Engineer: The target is a DUF222 domain-containing protein from Bradyrhizobium. Its site is a largely helical surface with an adjoining loop, mixing hydrophobic and charged side chains.

The target sequence is: MREHATATAPELTGSEDPDAPLIDFENQFLALVAELDGDVGNLAQYDEYLTIRDEAVLARLDPVERAIMETPACTVTGLSVKARHLAYVLSEYWEAPIGQLTWEGRAVRLLVEAICNVANAPLRIREPEDGK

The starting design, an 84-residue minibinder with four helices, is: MTKEEFIEEAAKILNEPLEFELDEEVEKFLEELPDKFLEWLKEKIKKGEITPELLDEFIKLAIEAFLKHHGVGFVAEYRRKKGI

A model of the two together, with the target as the first chain:
């Protein structure tokens, strides 16, 4: 098993992680999502404020989400960033018992869970909006 | 292992045997499935038969399938639900 997927840059040359960009994008994503959920105090009584804030945050989230989905992963760690994002986006695949999914849905769910397990990383599943 | 071999082996693990006759057999299969799949994946990674590059390719296929059926990611879904 290769711990780093590079042929020319062993870790002896520094502390650079080939998946550092993916790790950074995930940190940016999580911080921006926290802004969407952030406490706005007395400004929450103004619907127009919430809409303007959300639009501003989403405009910054869009390129970060795209970067997570498009940046190649080099190690299991980078794969886990993508797997966690896929789980977050496809949280509906975790809402029902696994037996109610098609084989494709089971494959996605189990692959995501397995990659996160191997990487010692937690899953990130959104709560259903309907309380389901 | 090749992409085609990965998909074929994963599909065998993920599908019910065609011969199940009892709901109890199906329930047992589904209860054991997550552990079976995880152990299969760990063994393939340990043996070097599955690489990070192969898994990244499979994740890209899953993302592409998601985009075809949902057309969106988190940002677009959030906008749709909030009407913005």

What are the comparisons based on?

Analyst: Every structure and outcome is computed by a structure prediction model, with nothing measured in a lab. Each variant is made from the best design so far and compared with it.

Engineer: What does L to V at position 38 do? This helix 2 leucine rests against target A114 and N117.

Analyst: It is a predicted loss, so leucine stays. The model cannot place the variant reliably, leaving no new contacts to read. Valine may be too short, or its branching near the backbone may suit the helix poorly.

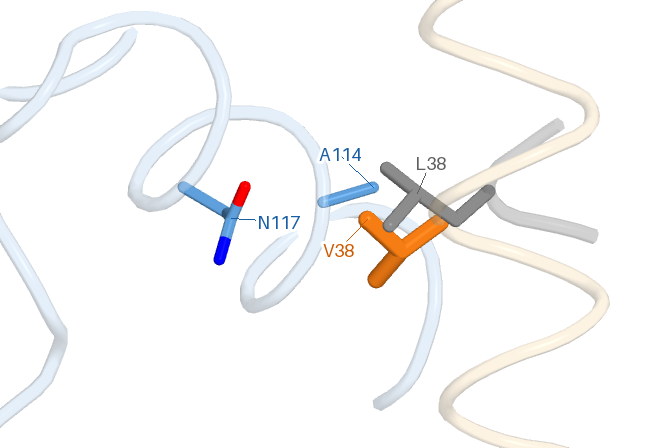
L to V at position 38 beside target A114 and N117, with the old side chain gray, the new one orange and target residues blue. In every panel, a dashed line is a polar contact in that particular model; the description keeps to bonds found in a majority of the models.

Engineer: And P to V at position 52, in helix 3, where proline touches target T75?

Analyst: That is computed to be favorable and is carried forward. Valine keeps target T75 and adds A73, C74 and L79, probably fitting more fully where the target's loop meets its helix.

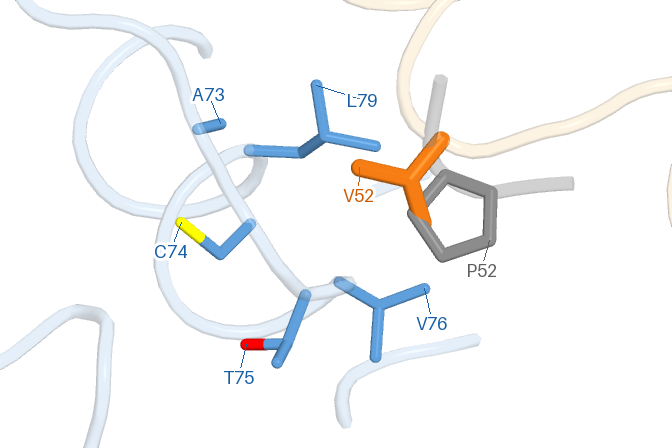
P to V at position 52, with target A73, C74, T75, V76 and L79.

Engineer: Take L to Y at position 38, D to Y at position 56 and I to W at position 84. The leucine meets target A114 and N117, and the isoleucine target T51, E55 and L58. The aspartate hydrogen-bonds to the target's A73 backbone and forms a salt bridge with its K82.

Analyst: Together they give a large predicted loss, with no dependable pose. The bulky rings may crowd the interface, and tyrosine cannot keep the salt bridge, but these effects are not separable.

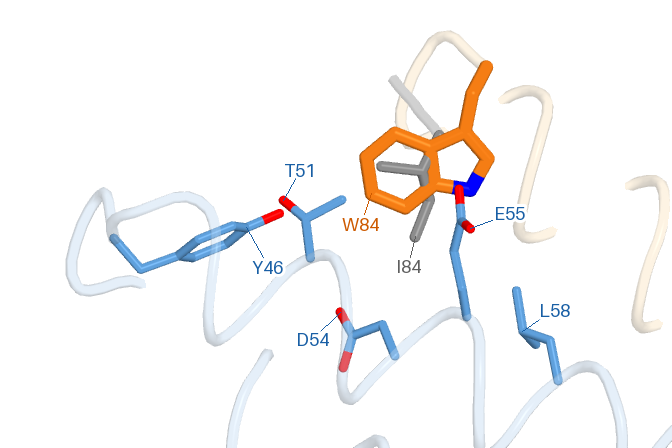
I to W at position 84, with target Y46, T51, D54, E55 and L58.

Engineer: What about V to P at position 52, D to K at position 56 and K to L at position 82? The valine covers target A73 through T75 and L79, the aspartate holds target A73 and K82, and the binder's own K82 has no lasting contact.

Analyst: This is computed to be strongly unfavorable, and the binder's placement is uncertain. Repulsion between the new lysine and target K82 is one plausible contributor.

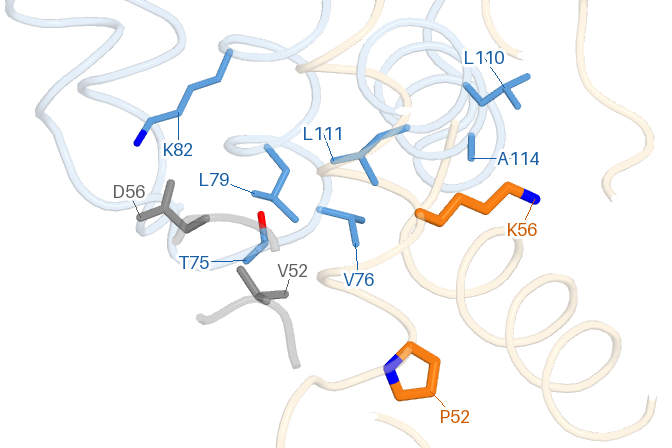
D to K at position 56 and V to P at position 52, overlaid on the earlier pose, with target residues including T75, L79 and K82.

Engineer: How does F to V at position 74 fare? This loop residue contacts target F29, V33, L36, L61 and Y88, and its backbone hydrogen-bonds to target E65.

Analyst: The prediction is essentially unchanged, and the substitution is not kept. Valine makes no persistent target contact, which suggests that the ring's extensive packing contributes less than it appears to.

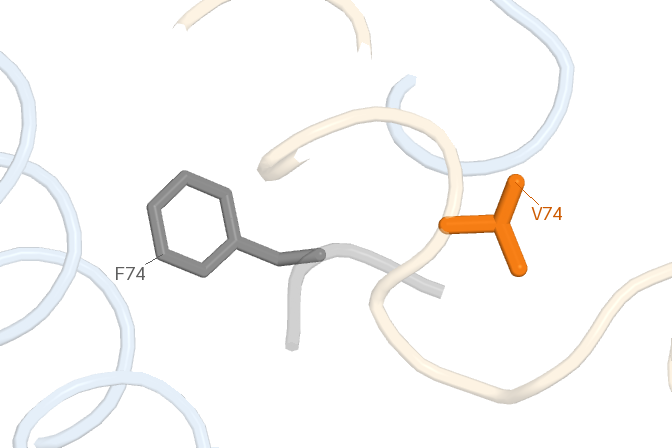
F to V at position 74, with the old binder overlaid on the new pose and no target residue near enough to draw.

Engineer: Suppose H to K at position 69 comes with F to S at position 74. The histidine has no stable target contact, while the phenylalanine has those just described.

Analyst: The pair brings a large predicted gain, and both are carried forward. Binder K69 forms a salt bridge with target E92, while the serine has no regular partner. The pose shifts: binder I7 reaches target W103, for example, and binder L33 leaves target L110. The new charge pair may favor this arrangement, though neither substitution is isolated.

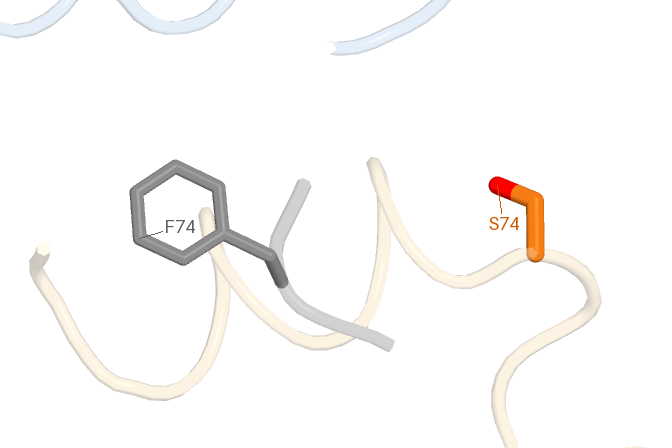
F to S at position 74, with the old binder superimposed on the new pose and no target residue within drawing range.

Engineer: Consider F to P at position 20 with R to L at position 79. The phenylalanine has no consistent target contact; the arginine lies against target L58 and Y88 and pairs with target E65.

Analyst: They are computed to be about neutral, so neither is kept. Leucine touches target L58, L61 and Y88, and neighboring contacts rearrange. Added packing may offset the missing salt bridge.

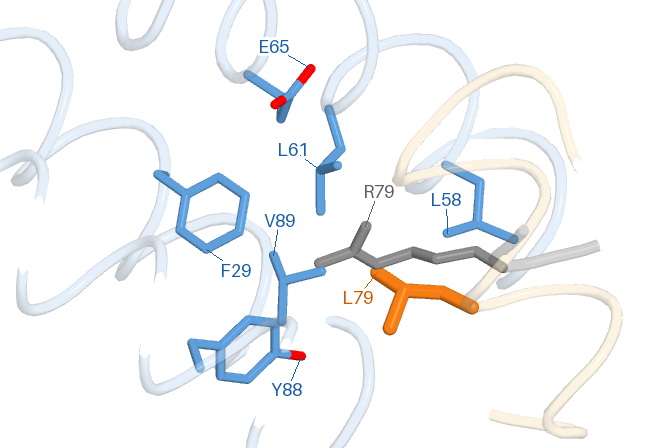
R to L at position 79, with target F29, L58, L61, E65, Y88 and V89.

Engineer: What happens with I to A at position 45? That helix 2 isoleucine contacts target A114, I115 and V118.

Analyst: A large predicted loss follows. Alanine maintains none of those contacts, and the binder shifts. The larger hydrophobic side chain probably helps seat helix 2, or supports the binder's own fold.

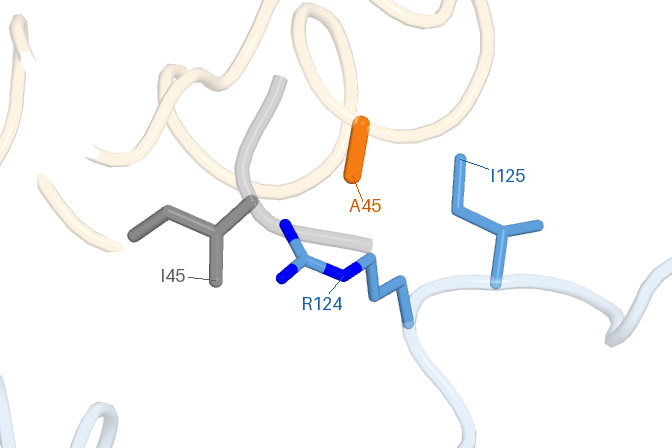
I to A at position 45, with the old binder overlaid on the new pose and target R124 and I125 drawn.

Engineer: And L to Y at position 14, L to R at position 55 and F to Q at position 58? Binder L14 has no settled contact, L55 meets target L79 and I115, and binder F58 meets target L111.

Analyst: The combination is computed to be strongly unfavorable and yields no trustworthy pose. Putting charged and polar groups against a hydrophobic patch is a likely cost, although the tyrosine could also contribute.

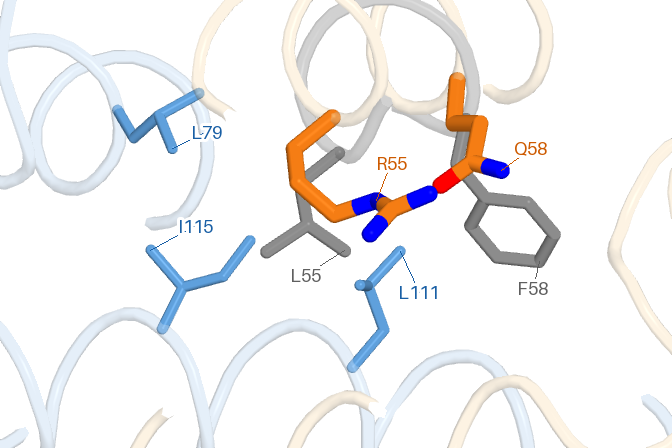
L to R at position 55 and F to Q at position 58, with target L79, L111 and I115.

Engineer: How about L to I at position 14, K to D at position 42 and D to Y at position 56? The leucine lacks a regular partner, the lysine lies along target A114, N117 and V118, and the aspartate holds target A73 and K82.

Analyst: The predicted loss is large. Without a reliable pose the cause stays open, but removing the charge that pairs with target K82 is a candidate.

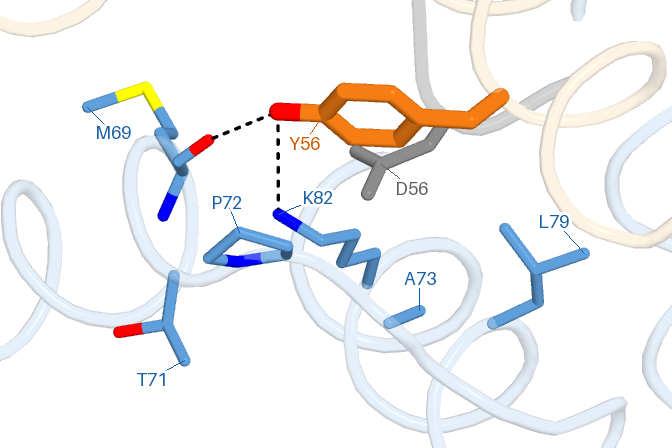
D to Y at position 56, with target M69, T71, P72, A73, L79 and K82.

Engineer: Another variant has L to E at position 18, L to D at position 22 and I to L at position 63. The loop leucines make no sustained target contact, and the isoleucine touches target M69 and L86.

Analyst: This is a predicted gain, and all three enter the best design so far. Binder L63 keeps the same partners, and the acidic residues gain none. Elsewhere, binder L14 reaches target L110 and binder N15 hydrogen-bonds to target W103, while some other contacts lapse. Leucine may fit better, or the loop may prefer polar residues; the contacts do not settle it.

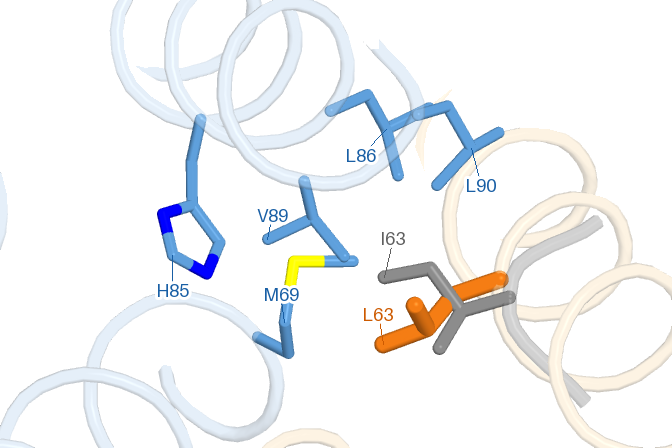
I to L at position 63, with target M69, H85, L86, V89 and L90.

Engineer: What of I to K at position 45 with D to E at position 56? The isoleucine now only grazes target V118. The aspartate retains its bonds to target A73 and K82 and also touches L79.

Analyst: They are computed to be strongly unfavorable. Yet lysine hydrogen-bonds to the target's V118 backbone, and glutamate preserves both the backbone bond and the salt bridge. Farther away, binder L14 loses target W103, A107 and L110. The longer acid or the new positive charge may disturb how the helices sit, even with local bonds intact.

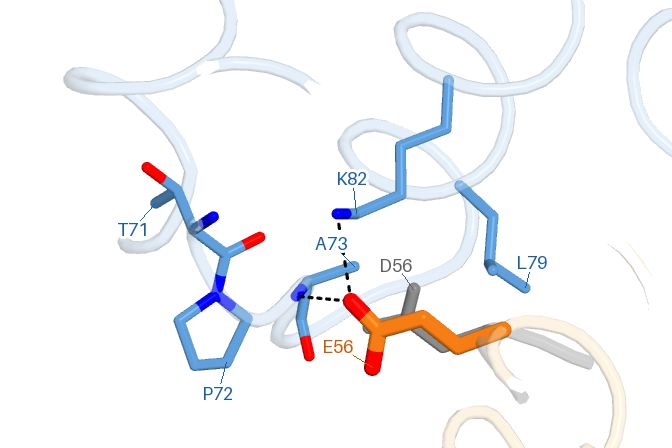
D to E at position 56, with target T71, P72, A73, L79 and K82.

Engineer: Take L to I at position 63 and A to L at position 65. The leucine sits on target M69 and L86, and the alanine just brushes target E104.

Analyst: That gives a predicted loss. Isoleucine keeps the same partners, binder L65 finds none, and the hydrogen bond to target W103 disappears. This fits a preference for leucine at position 63, though other substitutions accompany the swap in both directions.

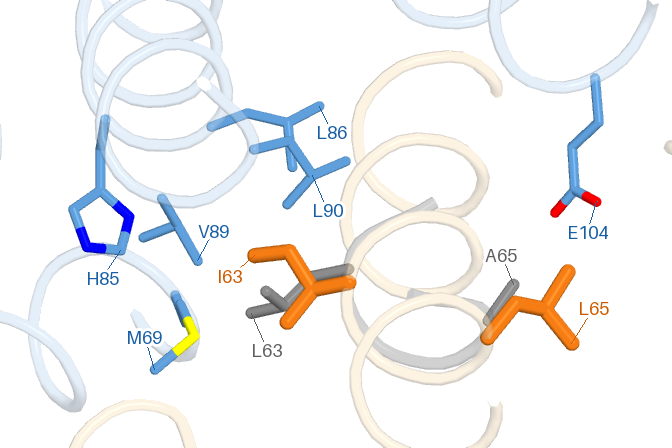
L to I at position 63 and A to L at position 65, with target residues including M69, L86 and E104.

Engineer: And L to I at position 14 with F to L at position 66? The leucine now contacts target W103, A107 and L110, and the phenylalanine target L90, E92 and Y93.

Analyst: The pair is computed to be unfavorable. Isoleucine adds target R106, while binder L66 keeps target Y93 but trades L90 and E92 for E104 and V108. Losing the ring's broad surface may matter, as may isoleucine's poorer fit in a helix.

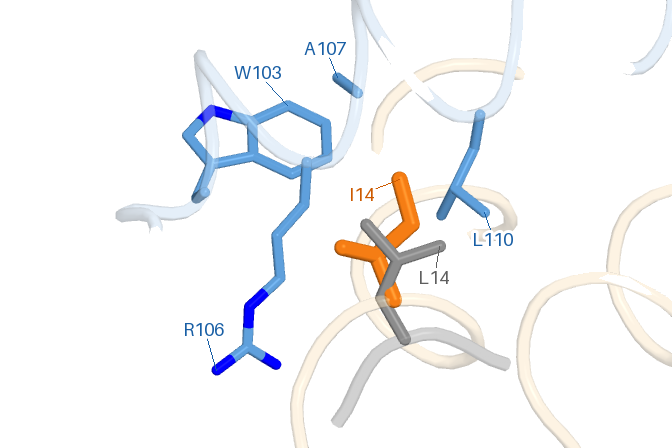
L to I at position 14, with target W103, R106, A107 and L110.

Engineer: What comes of V to P at position 52, D to K at position 56 and A to F at position 65? The valine covers the target's loop and L79, the aspartate holds target A73, L79 and K82, and the alanine skims target E104.

Analyst: The result is a large predicted loss, with no credible placement. The charge reversal is again a suspect, mixed here with other changes to helix 3.

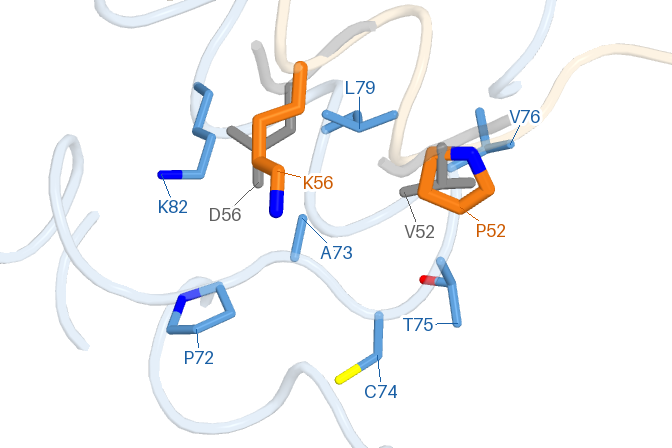
V to P at position 52 and D to K at position 56, with target P72 through V76, L79 and K82.

Engineer: What does D to K at position 56 do alone, starting from those same contacts with target A73, L79 and K82?

Analyst: By itself it is computed to be strongly unfavorable. Lysine only brushes target A73 and L79, and both the backbone hydrogen bond and the salt bridge are gone. This spot appears to need a short acid that can accept a hydrogen bond while pairing with target K82.

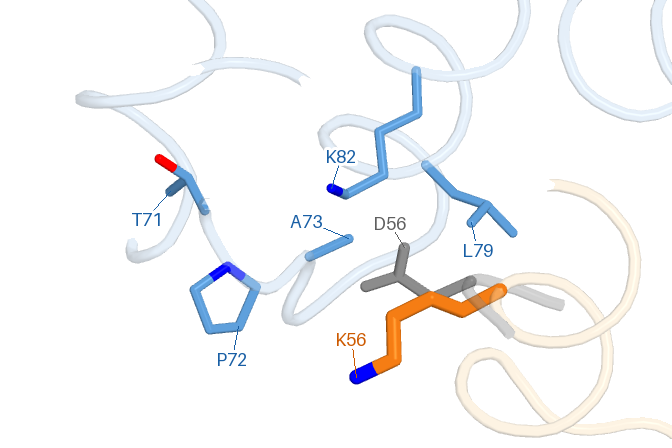
D to K at position 56, with target T71, P72, A73, L79 and K82.

Engineer: Suppose L to F at position 33 and F to N at position 37 accompany D to K at position 56. The leucine touches target L110, the phenylalanine target L110, L111 and A114, and the aspartate the same partners as before.

Analyst: There is a large predicted loss and no dependable pose. The charge reversal could account for it alone, so little can be inferred about the helix 2 substitutions.

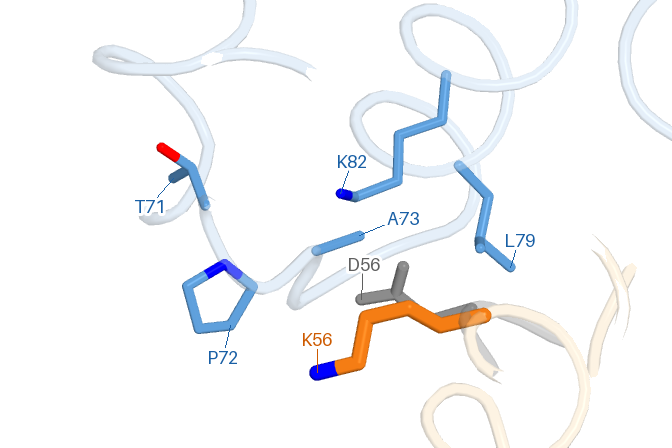
This variant's D to K at position 56, beside target T71, P72, A73, L79 and K82.

Engineer: How do L to F at position 38 and A to W at position 62 fare? The leucine meets target A114 and N117, and the alanine target V108.

Analyst: They are computed to be unfavorable. Phenylalanine adds target V118, and tryptophan adds target A107 and L111, but binder F37 loses target A114 and binder N15 loses its bond to target W103. The extra bulk may displace useful packing nearby.

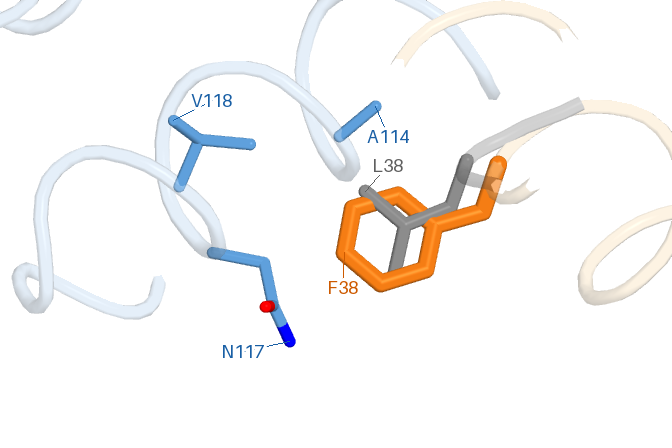
L to F at position 38, with target A114, N117 and V118.

Engineer: Consider V to P at position 52 with Y to L at position 78. The valine contacts target A73, C74, T75 and L79, while the tyrosine lightly touches target V89 and E92.

Analyst: The prediction stays about level, and neither is kept. Proline retains target C74 and L79, leucine grazes target V89, and binder K82 gains a salt bridge with target E92. That bridge may compensate for reduced packing, or valine may matter less in this background.

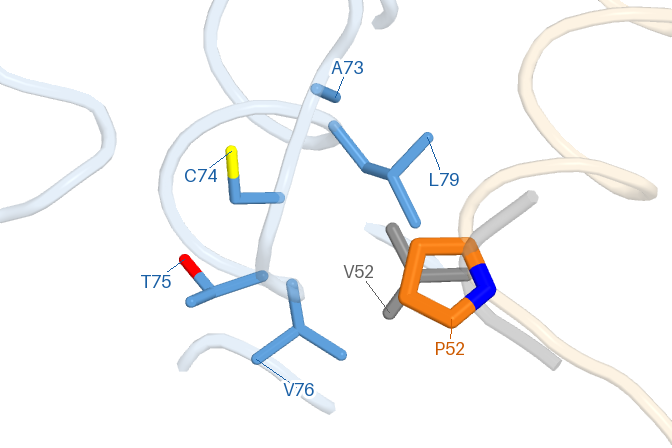
V to P at position 52, with target A73, C74, T75, V76 and L79.

Engineer: Which design is best overall?

Analyst: The one carrying binder E18, D22, V52, L63, K69 and S74. It shows a large predicted gain over the start, with a confidently modelled interface.

Its sequence is: MTKEEFIEEAAKILNEPEEFEDDEEVEKFLEELPDKFLEWLKEKIKKGEITVELLDEFIKLALEAFLKKHGVGSVAEYRRKKGI

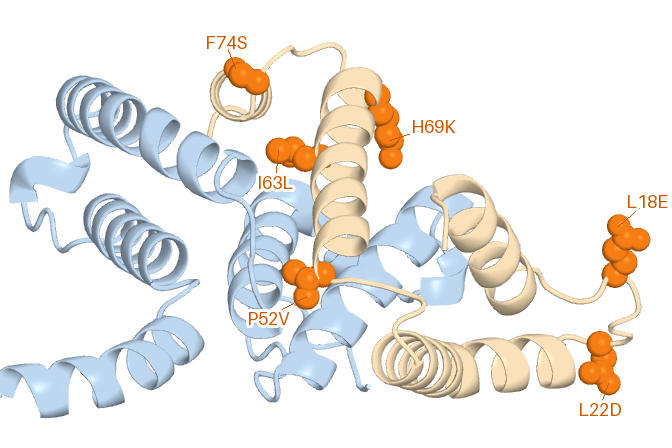
The whole final complex, with the target pale blue, the binder pale orange and side chains that differ from the start as orange spheres.

Engineer: So what does this target want from a binder?

Analyst: The predictions favor hydrophobic packing from helices 2 and 3, flanked by matched charges. Binder F37, L38 and L41 cover the target helix around L110 and A114, while binder L55, I59, L63 and F66 run across target L79, M69, L86 and L90. Binder L14 and N15 engage target W103.

Single substitutions support aspartate at binder position 56, facing target K82 and the A73 backbone, along with leucine at 38 and isoleucine at 45, despite that isoleucine's marginal contact in the best design. Valine at 52 is favored against the target's loop, at least in the starting background. Support for leucine at 63, phenylalanine at 66 and lysine at 69, opposite target E92, comes only from combined substitutions. Binder position 74 needs no aromatic ring.

Above all, the predictions disfavor a positive charge at binder position 56 and trimming position 45 to alanine. Less directly, they argue against polar residues at 55 and 58 and bulky rings at 38, 56 and 62, even where a larger side chain touches more of the target.